# Nanobody edits against ribosomal RNA small subunit methyltransferase A

The target was ribosomal RNA small subunit methyltransferase A from Desulfurobacteriaceae.

Target sequence: MRLKKSLGQHFLKDRNIIRKIVDSGNITFEDRVIEIGPGGGALTEEILKRNPKELIVIEIDKDWVEHLREKFGDRIKIVNADATKFDFSSFDGKFKYFGNLPYNVSTAILRNLLDHKDSVEKGIFMVQKEVANRLSARKGKEYGYLPALLSLFFDIKKLFDVSPRAFTPPPKVMSTVFMMTPKEFDIEEKELIEFESFLKRAFSQRRKKLKSNLKLKNYPEEISEYMERRAEKLPPEKLLELFYTVRDFQLHQ

Starting nanobody: EVQLVESGGGLVQPGGSLTLSCAASGSLSSMKTVAWYRQAPGKKRELVAGILGSSFRQYMDSVKGRFTISRDNAKNSVYLQMNSLRAEDTAVYYCAAVRKVILFDEGGFDYWGQGTLVTVSS

In silico complex, binder last:
């Protein structure tokens, strides 16, 4: 099977790393599992050894879909779809997620999972180390609108790093495995879209004050001190409070 | 000045349901953050559920999926629908509100009700 660079494919070959990733999920016979981007099935085979109640795999590449069908047959359910856009809520209930995510779309897949947070019991994902650092950042140069957004609704914990040597072909940089678990916060889709837009504006020019990036002429006195700060200096929770304070003030006008 | 008055507490069997109500004496629409807290005997008061703005909600882990917080500004009321009640849900339940947007920090609430007792016992 040829590797396709246009899809960002790097396949795990190190059996100890594969086992370690799957162990992190603590799979039992009662668990339902979704694997995103199984490729040749390295993680898939190891997940099946843990005898989950159900294993669904989401794969965009039709050649890998055929390979997986031949290799695993009825032991898995195969969905040929783009995980950046797939409706994970179309499955009933909660799942443990696994994925060696393609480096070019990993953040898009994670952002899509936010829209389907109710389907997520836990996620064990591998991405570029730089991406994992940004996702877990709460301030500074690696912090931005997407980490701010995701960290409010998911707890993201880095577990361990993986050498390029563990892959075929080896990527240029280290990878990191992280665990993602949903927080008990809920928000309606319309407000989530509005909040994401607010965050994008707040971080649009990283060196500028929040009031400049938001282009606000007026705002409540109670938040004036924060409007003098850069967004990268404010934790996600404060940015959420500011979003609602500013929105409510504008609606009252 | 706003007064909050809870009602709907009582004795219920395990697995049962109750709806708590919190009536505000003034306009609830001016309250940017509302919440329910509870305090079991000998324990610290803890957040049960909160609403910030129009749709942002937080639930404590042990009640998520069983309890639902809602507000009705037209009726000046906050509700807590409690389903699948357990013995550990036994507590005095308090309604809280504030005119500021806060992320449910207990010390940030200006208005508190007197509480309503919920007892879950066979």
């Amino acid at each position: 099977m040829r590797l396709k660079k246009s899809l960002g494919q790097h396949f795990l070959k190190d059996r100890n790393i594969i086992r370690k990733i799957v162990d992190s999920g603590n799979i039992t016979f009662e668990d339902r599992v979704i694997e995103i981007g199984p490729g040749g099935g390295a993680l898939t085979e190891e997940i099946l050894k843990r005898n989950p109640k159900e294993l669904i795999v989401i794969e965009i590449d039709k050649d890998w879909v055929e390979h997986l069908r031949e290799k695993f047959g009825d032991r898995i359910k195969i969905v040929n779809a783009d995980a950046t856009k797939f409706d994970f809520s179309s499955f009933d209930g909660k799942f443990k997620y696994f994925g060696n995510l393609p480096y070019n779309v990993s953040t898009a897949i994670l952002r899509n999972l936010l829209d389907h947070k109710d389907s997520v019991e836990k996620g064990i994902f591998m991405v570029q180390k730089e991406v994992a650092n940004r996702l877990s950042a709460r301030k500074g140069k690696e912090y931005g609108y997407l980490p701010a957004l995701l960290s409010l609704f998911f707890d993201i914990k880095k577990l361990f790093d993986v050498s390029p040597r563990a892959f075929t072909p080896p990527p240029k940089v280290m990878s990191t495995v992280f665990m993602m678990t949903p927080k008990e916060f809920d928000i309606e889709e319309k407000e989530l879209i509005e909040f994401e837009s607010f965050l994008k504006r707040a971080f649009s020019q990283r060196r500028k004050k929040l009031k400049s990036n938001l282009k606000l002429k007026n705002y409540p006195e109670e938040i004036s001190e924060y409007m003098e700060r850069r967004a990268e200096k404010l934790p996600p929770e404060k940015l959420l409070e500011l979003f609602y304070t500013v929105r409510d003030f504008q609606l009252h006008q | 000045e706003v007064q909050l008055v809870e009602s709907g507490g009582g004795l219920v069997q395990p697995g049962g349901s109750l709806t708590l109500s919190c009536a505000a004496s003034g306009s609830l629409s001016s309250m940017k953050t509302v919440a329910w807290y509870r305090q079991a005997p000998g324990k610290k008061r803890e957040l049960v559920a909160g609403i910030l703005g129009s749709s942002f909600r937080q639930y404590m882990d042990s009640v998520k999926g069983r309890f639902t917080i809602s507000r009705d500004n037209a009726k000046n009321s906050v509700y807590l629908q409690m389903n699948s009640l357990r013995a550990e849900d036994t507590a005095v339940y308090y309604c809280a509100a504030v005119r500021k947007v806060i992320l449910f920090d207990e010390g940030g609430f200006d208005y508190w009700g007197q509480g309503t007792l919920v007892t879950v016992s066979s």

All structures and outcomes were computational predictions, and none came from an assay.

## CDR2 and CDR3

The first candidate combined R57A+K100H (numbering is sequential along each chain). Binder Arg57, in CDR2, shared a backbone hydrogen bond with target Asp186, while Lys100, in CDR3, only grazed target Glu222. Predicted affinity came out far behind that of the starting design, which remained the incumbent. The variant could not be placed reliably, so contacts did not explain the loss, and neither edit could be singled out.

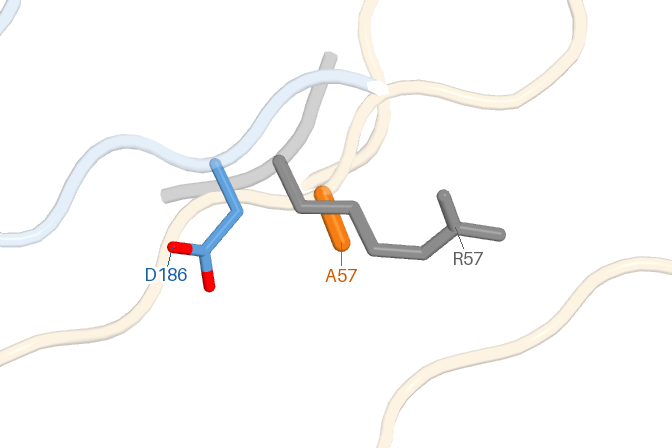
R57A near target Asp186, overlaid on the earlier pose, with the old side chain gray, the new one orange and target residues blue. Here and below, any dashes link polar atoms that lie close in one sampled model; the text counts only contacts that most of the models share.

V101F changed a CDR3 valine that lay against target Glu241, Tyr244 and Thr245. The predicted effect was much stronger binding, and this candidate became the incumbent. The ring covered target Tyr244, Thr245 and Asp248, probably burying more helix surface than valine could. Binder Leu103 also gained contact with target Phe185, while binder Lys32 stopped packing against target Asp248 but kept its salt bridge.

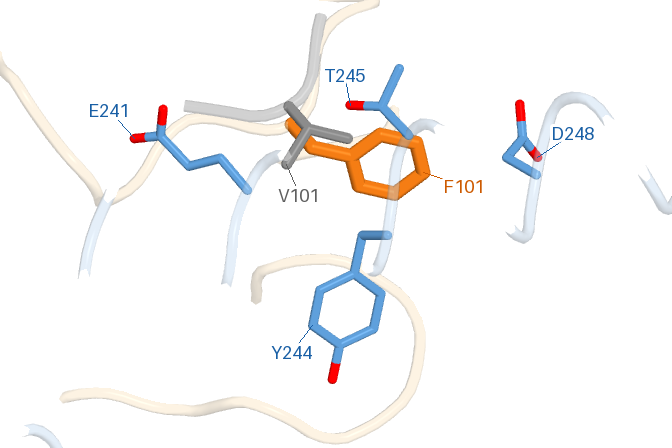
V101F with target Glu241, Tyr244, Thr245 and Asp248.

R57L replaced the binder arginine whose backbone paired with target Asp186. The variant was modelled as roughly equivalent to the incumbent and was not retained. Leucine kept the same hydrogen bond, suggesting that the main chain mattered more here than the positive charge.

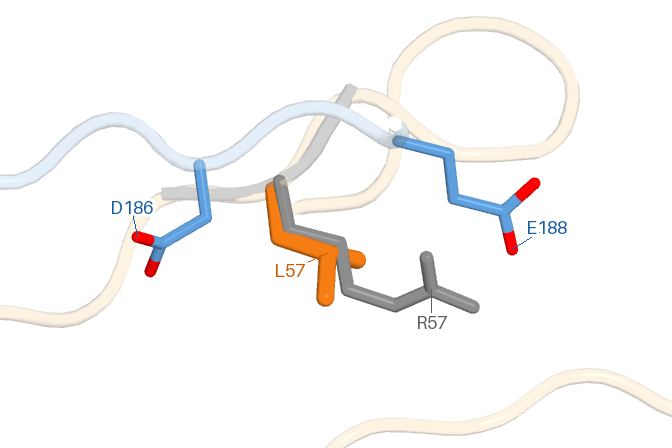
R57L with target Asp186 and Glu188.

## Contacts with target Glu191 and Asp248

S55Y altered a CDR2 serine that hydrogen-bonded to the backbone of target Glu188 and, through both side chain and backbone, to target Glu191. Computed affinity fell behind the incumbent's. Tyrosine rested against both glutamates without those bonds, and binder Ser54 lost its own bond to Glu191. Target Glu184 meanwhile traded contacts with binder Gln58 for contacts with binder Lys64. The ring probably disrupted a compact polar network that packing could not replace.

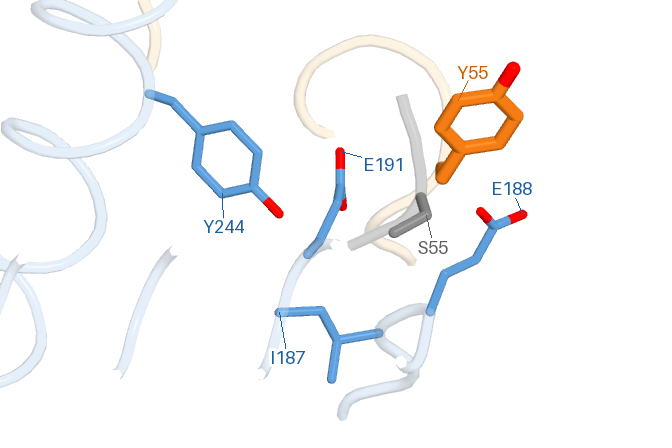
S55Y with target Ile187, Glu188, Glu191 and Tyr244.

K32M exchanged the CDR1 lysine that formed a salt bridge with target Asp248. Binding was expected to weaken relative to the incumbent. Methionine still reached the aspartate, but as a neutral side chain it offered only packing, which suggested that the charge had been useful.

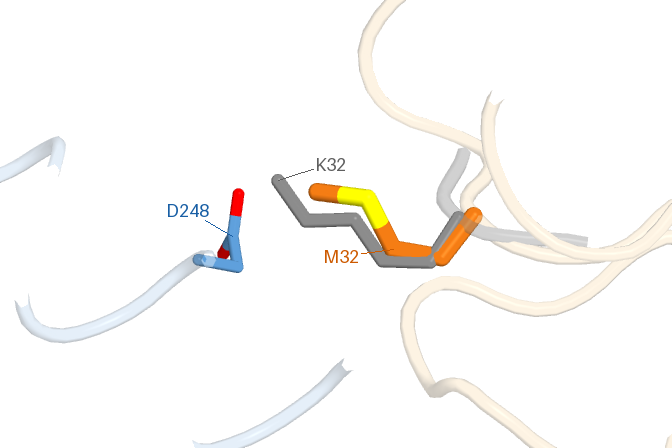
K32M with target Asp248.

F101R put arginine in place of the binder ring that covered target Tyr244, Thr245 and Asp248. The variant was predicted to be a much weaker binder than the incumbent. No dependable pose emerged to show why. Since phenylalanine had also outperformed valine, the site appeared to prefer a broad nonpolar face despite the acidic residues nearby.

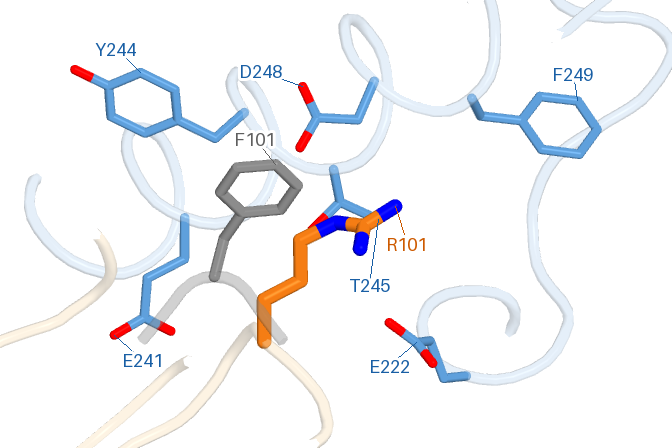
F101R with target Glu222, Glu241, Tyr244, Thr245, Asp248 and Phe249.

## The CDR2 tip

S55H+F56W changed two CDR2 neighbours: Ser55, bonded to target Glu188 and Glu191, and Phe56, nestled among target Phe153, Phe185, Ile187, Leu240 and Tyr244. Modelled affinity came out far behind the incumbent's. Histidine bonded to target Glu188, but neither it nor binder Ser54 bonded to Glu191. Tryptophan gained target Leu152 and a backbone bond to Asp186 while losing Tyr244. The added bulk may have displaced the loop, although the edits' contributions could not be separated.

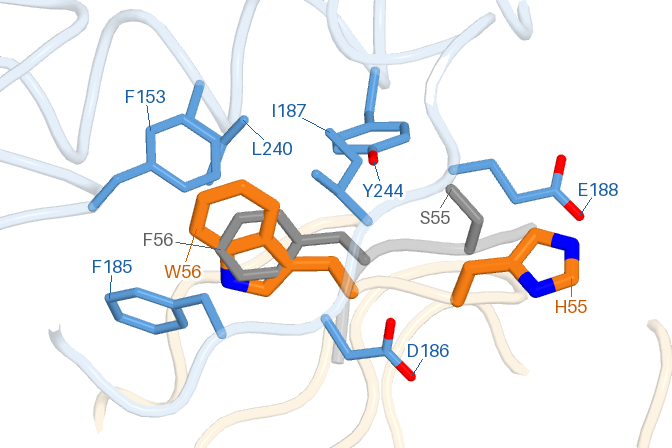
S55H+F56W with target Phe153, Phe185, Asp186, Ile187, Glu188, Leu240 and Tyr244.

K32V+F56V substituted valine for both the binder lysine paired with target Asp248 and the phenylalanine in the target's hydrophobic pocket. The computed effect was much weaker binding than the incumbent's. The pose was too uncertain to interpret, but loss of the charge and poorer filling of the pocket were both plausible causes.

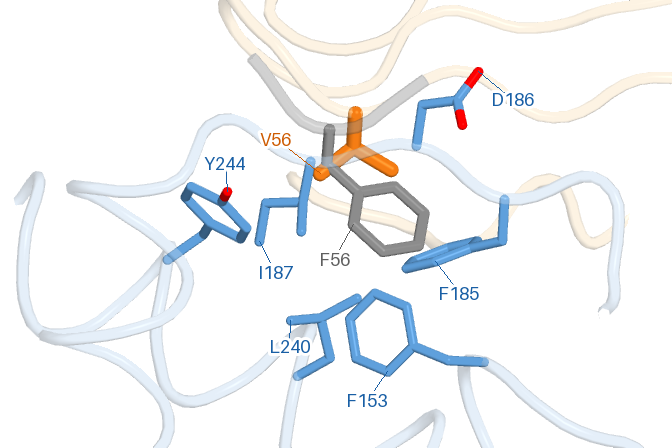
F56V with target Phe153, Phe185, Asp186, Ile187, Leu240 and Tyr244.

F56D altered only the binder ring in that pocket. Set against the incumbent, the variant was a far weaker binder in the prediction. Aspartate hydrogen-bonded to target Tyr244 but lost the other pocket contacts and sat close to target Glu191. Binder Ser54 and Ser55 lost bonds to target Glu191 and Glu188, respectively. Lost hydrophobic burial and charge repulsion probably outweighed new contacts made by binder Leu52 and Gln58.

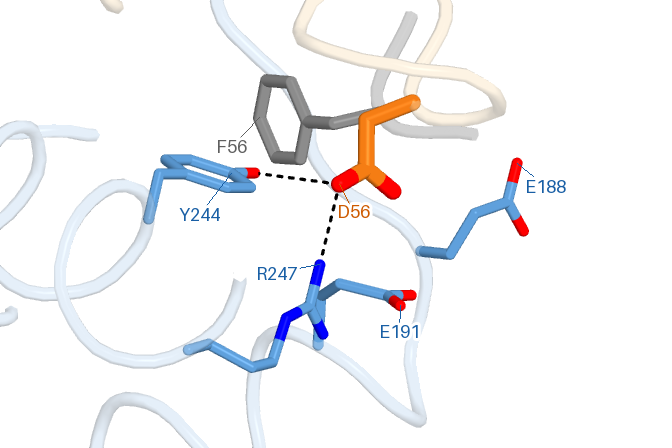
F56D with target Glu188, Glu191, Tyr244 and Arg247, the old binder overlaid on the new pose.

S55G applied glycine at the binder serine that bonded to target Glu188 and Glu191. Predicted affinity dropped far below the incumbent's, and no trustworthy placement was found. Glycine lacks the hydroxyl and makes the backbone more flexible, so small size alone was apparently not what made serine suitable.

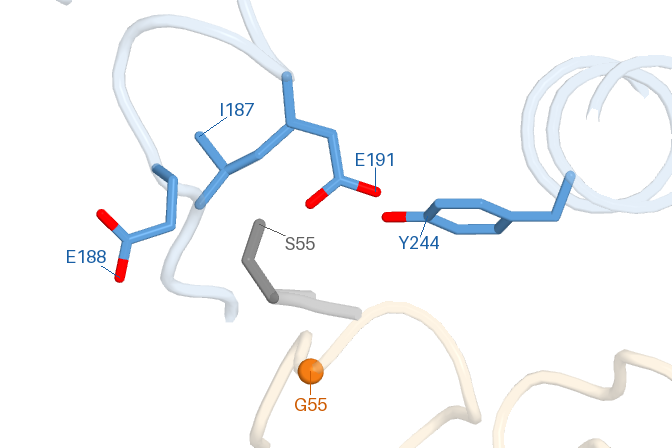
S55G with target Ile187, Glu188, Glu191 and Tyr244.

## Around target Phe185 and Tyr244

Q58S+L103F involved two binder loops. Gln58, in CDR2, hydrogen-bonded to target Glu184 and touched both it and Phe185. Leu103, in CDR3, contacted target Phe185, Glu237, Leu240 and Glu241, with a backbone bond to the last. Binding was predicted to strengthen, and both edits joined V101F in the incumbent.

Binder Phe103 preserved the leucine's contacts and reached target Leu152, whereas binder Ser58 kept only target Phe185. Binder Ser54 gained a bond to target Arg247, and framework residues Asp61 and Lys64 settled against target Glu184. Wider hydrophobic coverage was a plausible explanation, but neither edit was tested alone.

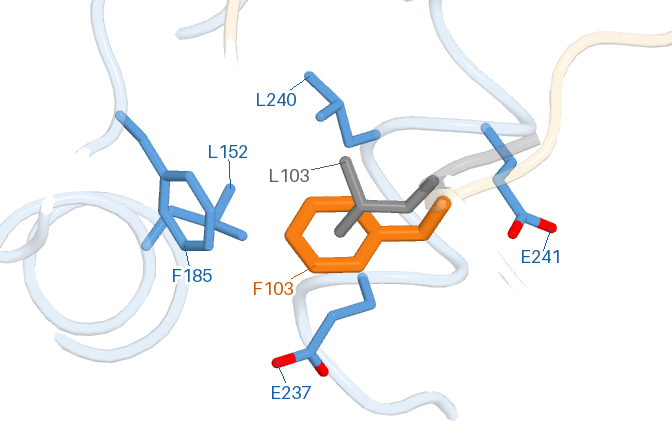
L103F with target Leu152, Phe185, Glu237, Leu240 and Glu241.

L52S changed a CDR2 leucine that leaned on target Tyr244. The variant was modelled as a much weaker binder than the new incumbent. Serine scarcely reached the tyrosine, and binder Lys64 lost its packing and salt bridge with target Glu184. Leucine had probably helped bury the tyrosine alongside binder Phe56 and Phe101, a role ill suited to a small polar residue.

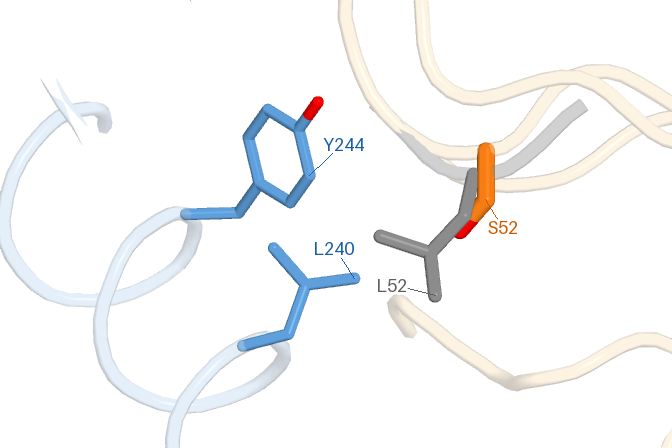
L52S with target Leu240 and Tyr244.

F56E replaced the binder ring that contacted target Phe153, Phe185, Ile187, Leu240 and Tyr244. Computed affinity trailed the incumbent's by a wide margin. Glutamate still touched target Phe185 and Ile187 and bonded to Tyr244, but lost Phe153 and Leu240 and approached Glu191. Binder Ser54 and Ser55 also lost hydrogen bonds. As with aspartate, a negative charge seemed poorly matched to a nonpolar pocket with an acidic rim.

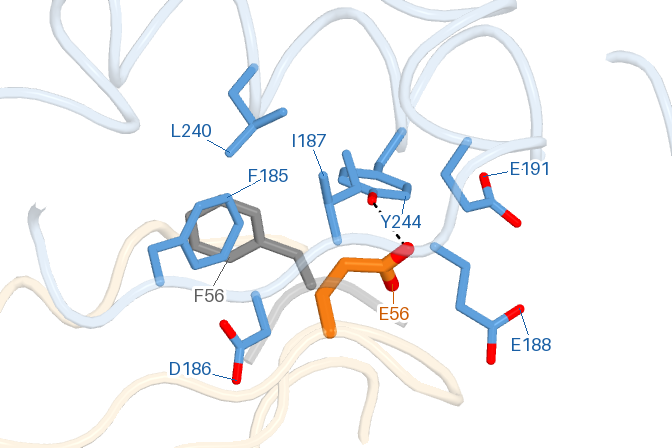
F56E with target Phe185, Asp186, Ile187, Glu188, Glu191, Leu240 and Tyr244.

S55D+F103S altered the binder serine bonded to target Glu188 and Glu191, together with the CDR3 ring spanning target Leu152, Phe185, Glu237, Leu240 and Glu241. The expected effect was far weaker binding than the incumbent's. Without a reliable pose, repulsion from the target's glutamates and loss of aromatic packing remained only possible explanations.

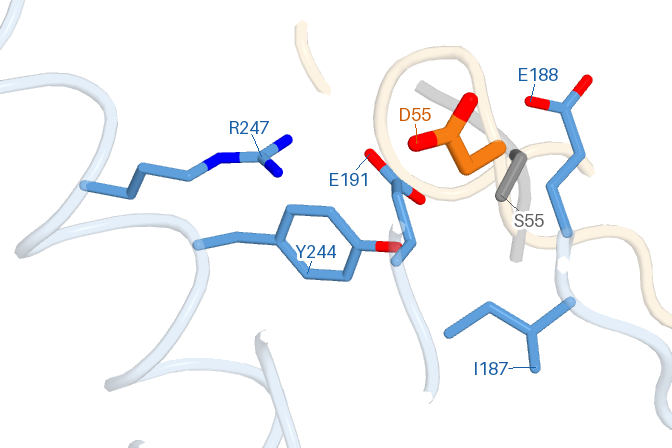
S55D with target Ile187, Glu188, Glu191, Tyr244 and Arg247, overlaid on the earlier pose.

G53R+F56V changed binder Gly53, which just brushed target Tyr244, and the pocket-filling Phe56. The variant was predicted to bind far more weakly than the incumbent. Arginine met target Tyr244 and formed a salt bridge with Glu191, but also approached the like-charged target Arg247. Valine missed target Phe153 and Leu240, and binder Ser54 and Ser55 lost hydrogen bonds. The new salt bridge apparently could not offset these changes, though each edit's share was unresolved.

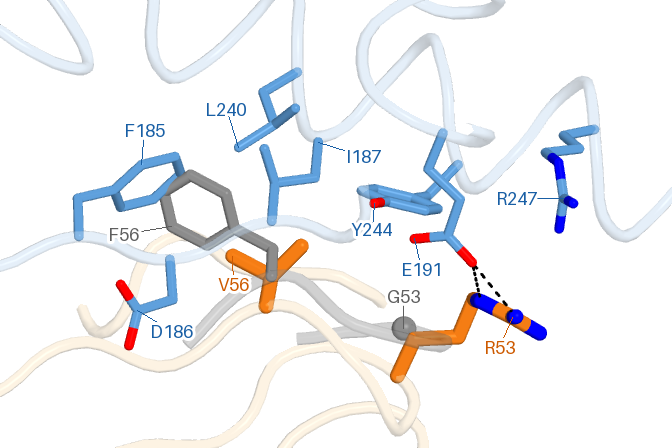
G53R+F56V with target Phe185, Asp186, Ile187, Glu191, Leu240, Tyr244 and Arg247.

## The whole interface

The best design carried V101F+Q58S+L103F. Its interface was confidently modelled, and its predicted binding was far stronger than that of the starting nanobody.

Final sequence: EVQLVESGGGLVQPGGSLTLSCAASGSLSSMKTVAWYRQAPGKKRELVAGILGSSFRSYMDSVKGRFTISRDNAKNSVYLQMNSLRAEDTAVYYCAAVRKFIFFDEGGFDYWGQGTLVTVSS

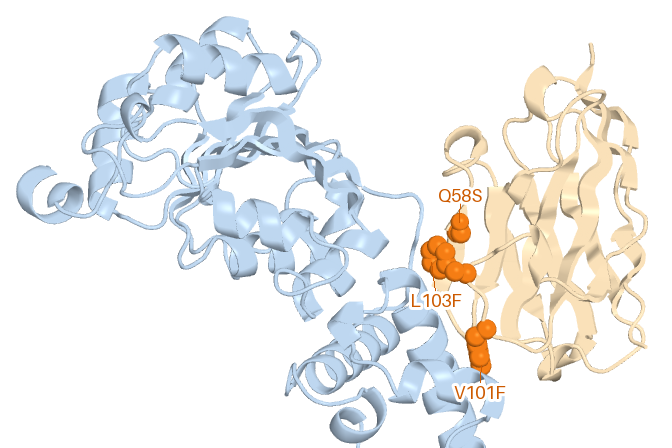
The final complex, with the target pale blue, the binder pale orange and side chains that differ from the start as orange spheres.

The predictions favored a hydrophobic core on the binder: Phe56 in the pocket lined by target Phe153, Phe185 and Ile187, with Leu52 and Phe101 against target Tyr244. Binder Phe103 extended this surface to target Leu152 and was favored in combination with Ser58.

Around that core, they favored binder Ser54 and Ser55 hydrogen-bonding to target Glu191, and a positive charge at binder position 32 facing target Asp248. Binder position 57 made its contact through the backbone and tolerated leucine. On the binder, the predictions argued against acids at 56, glycine or tyrosine at 55, serine at 52 and arginine at 101. Every candidate that replaced Ser55 or Phe56, alone or with another edit, was predicted to bind more weakly.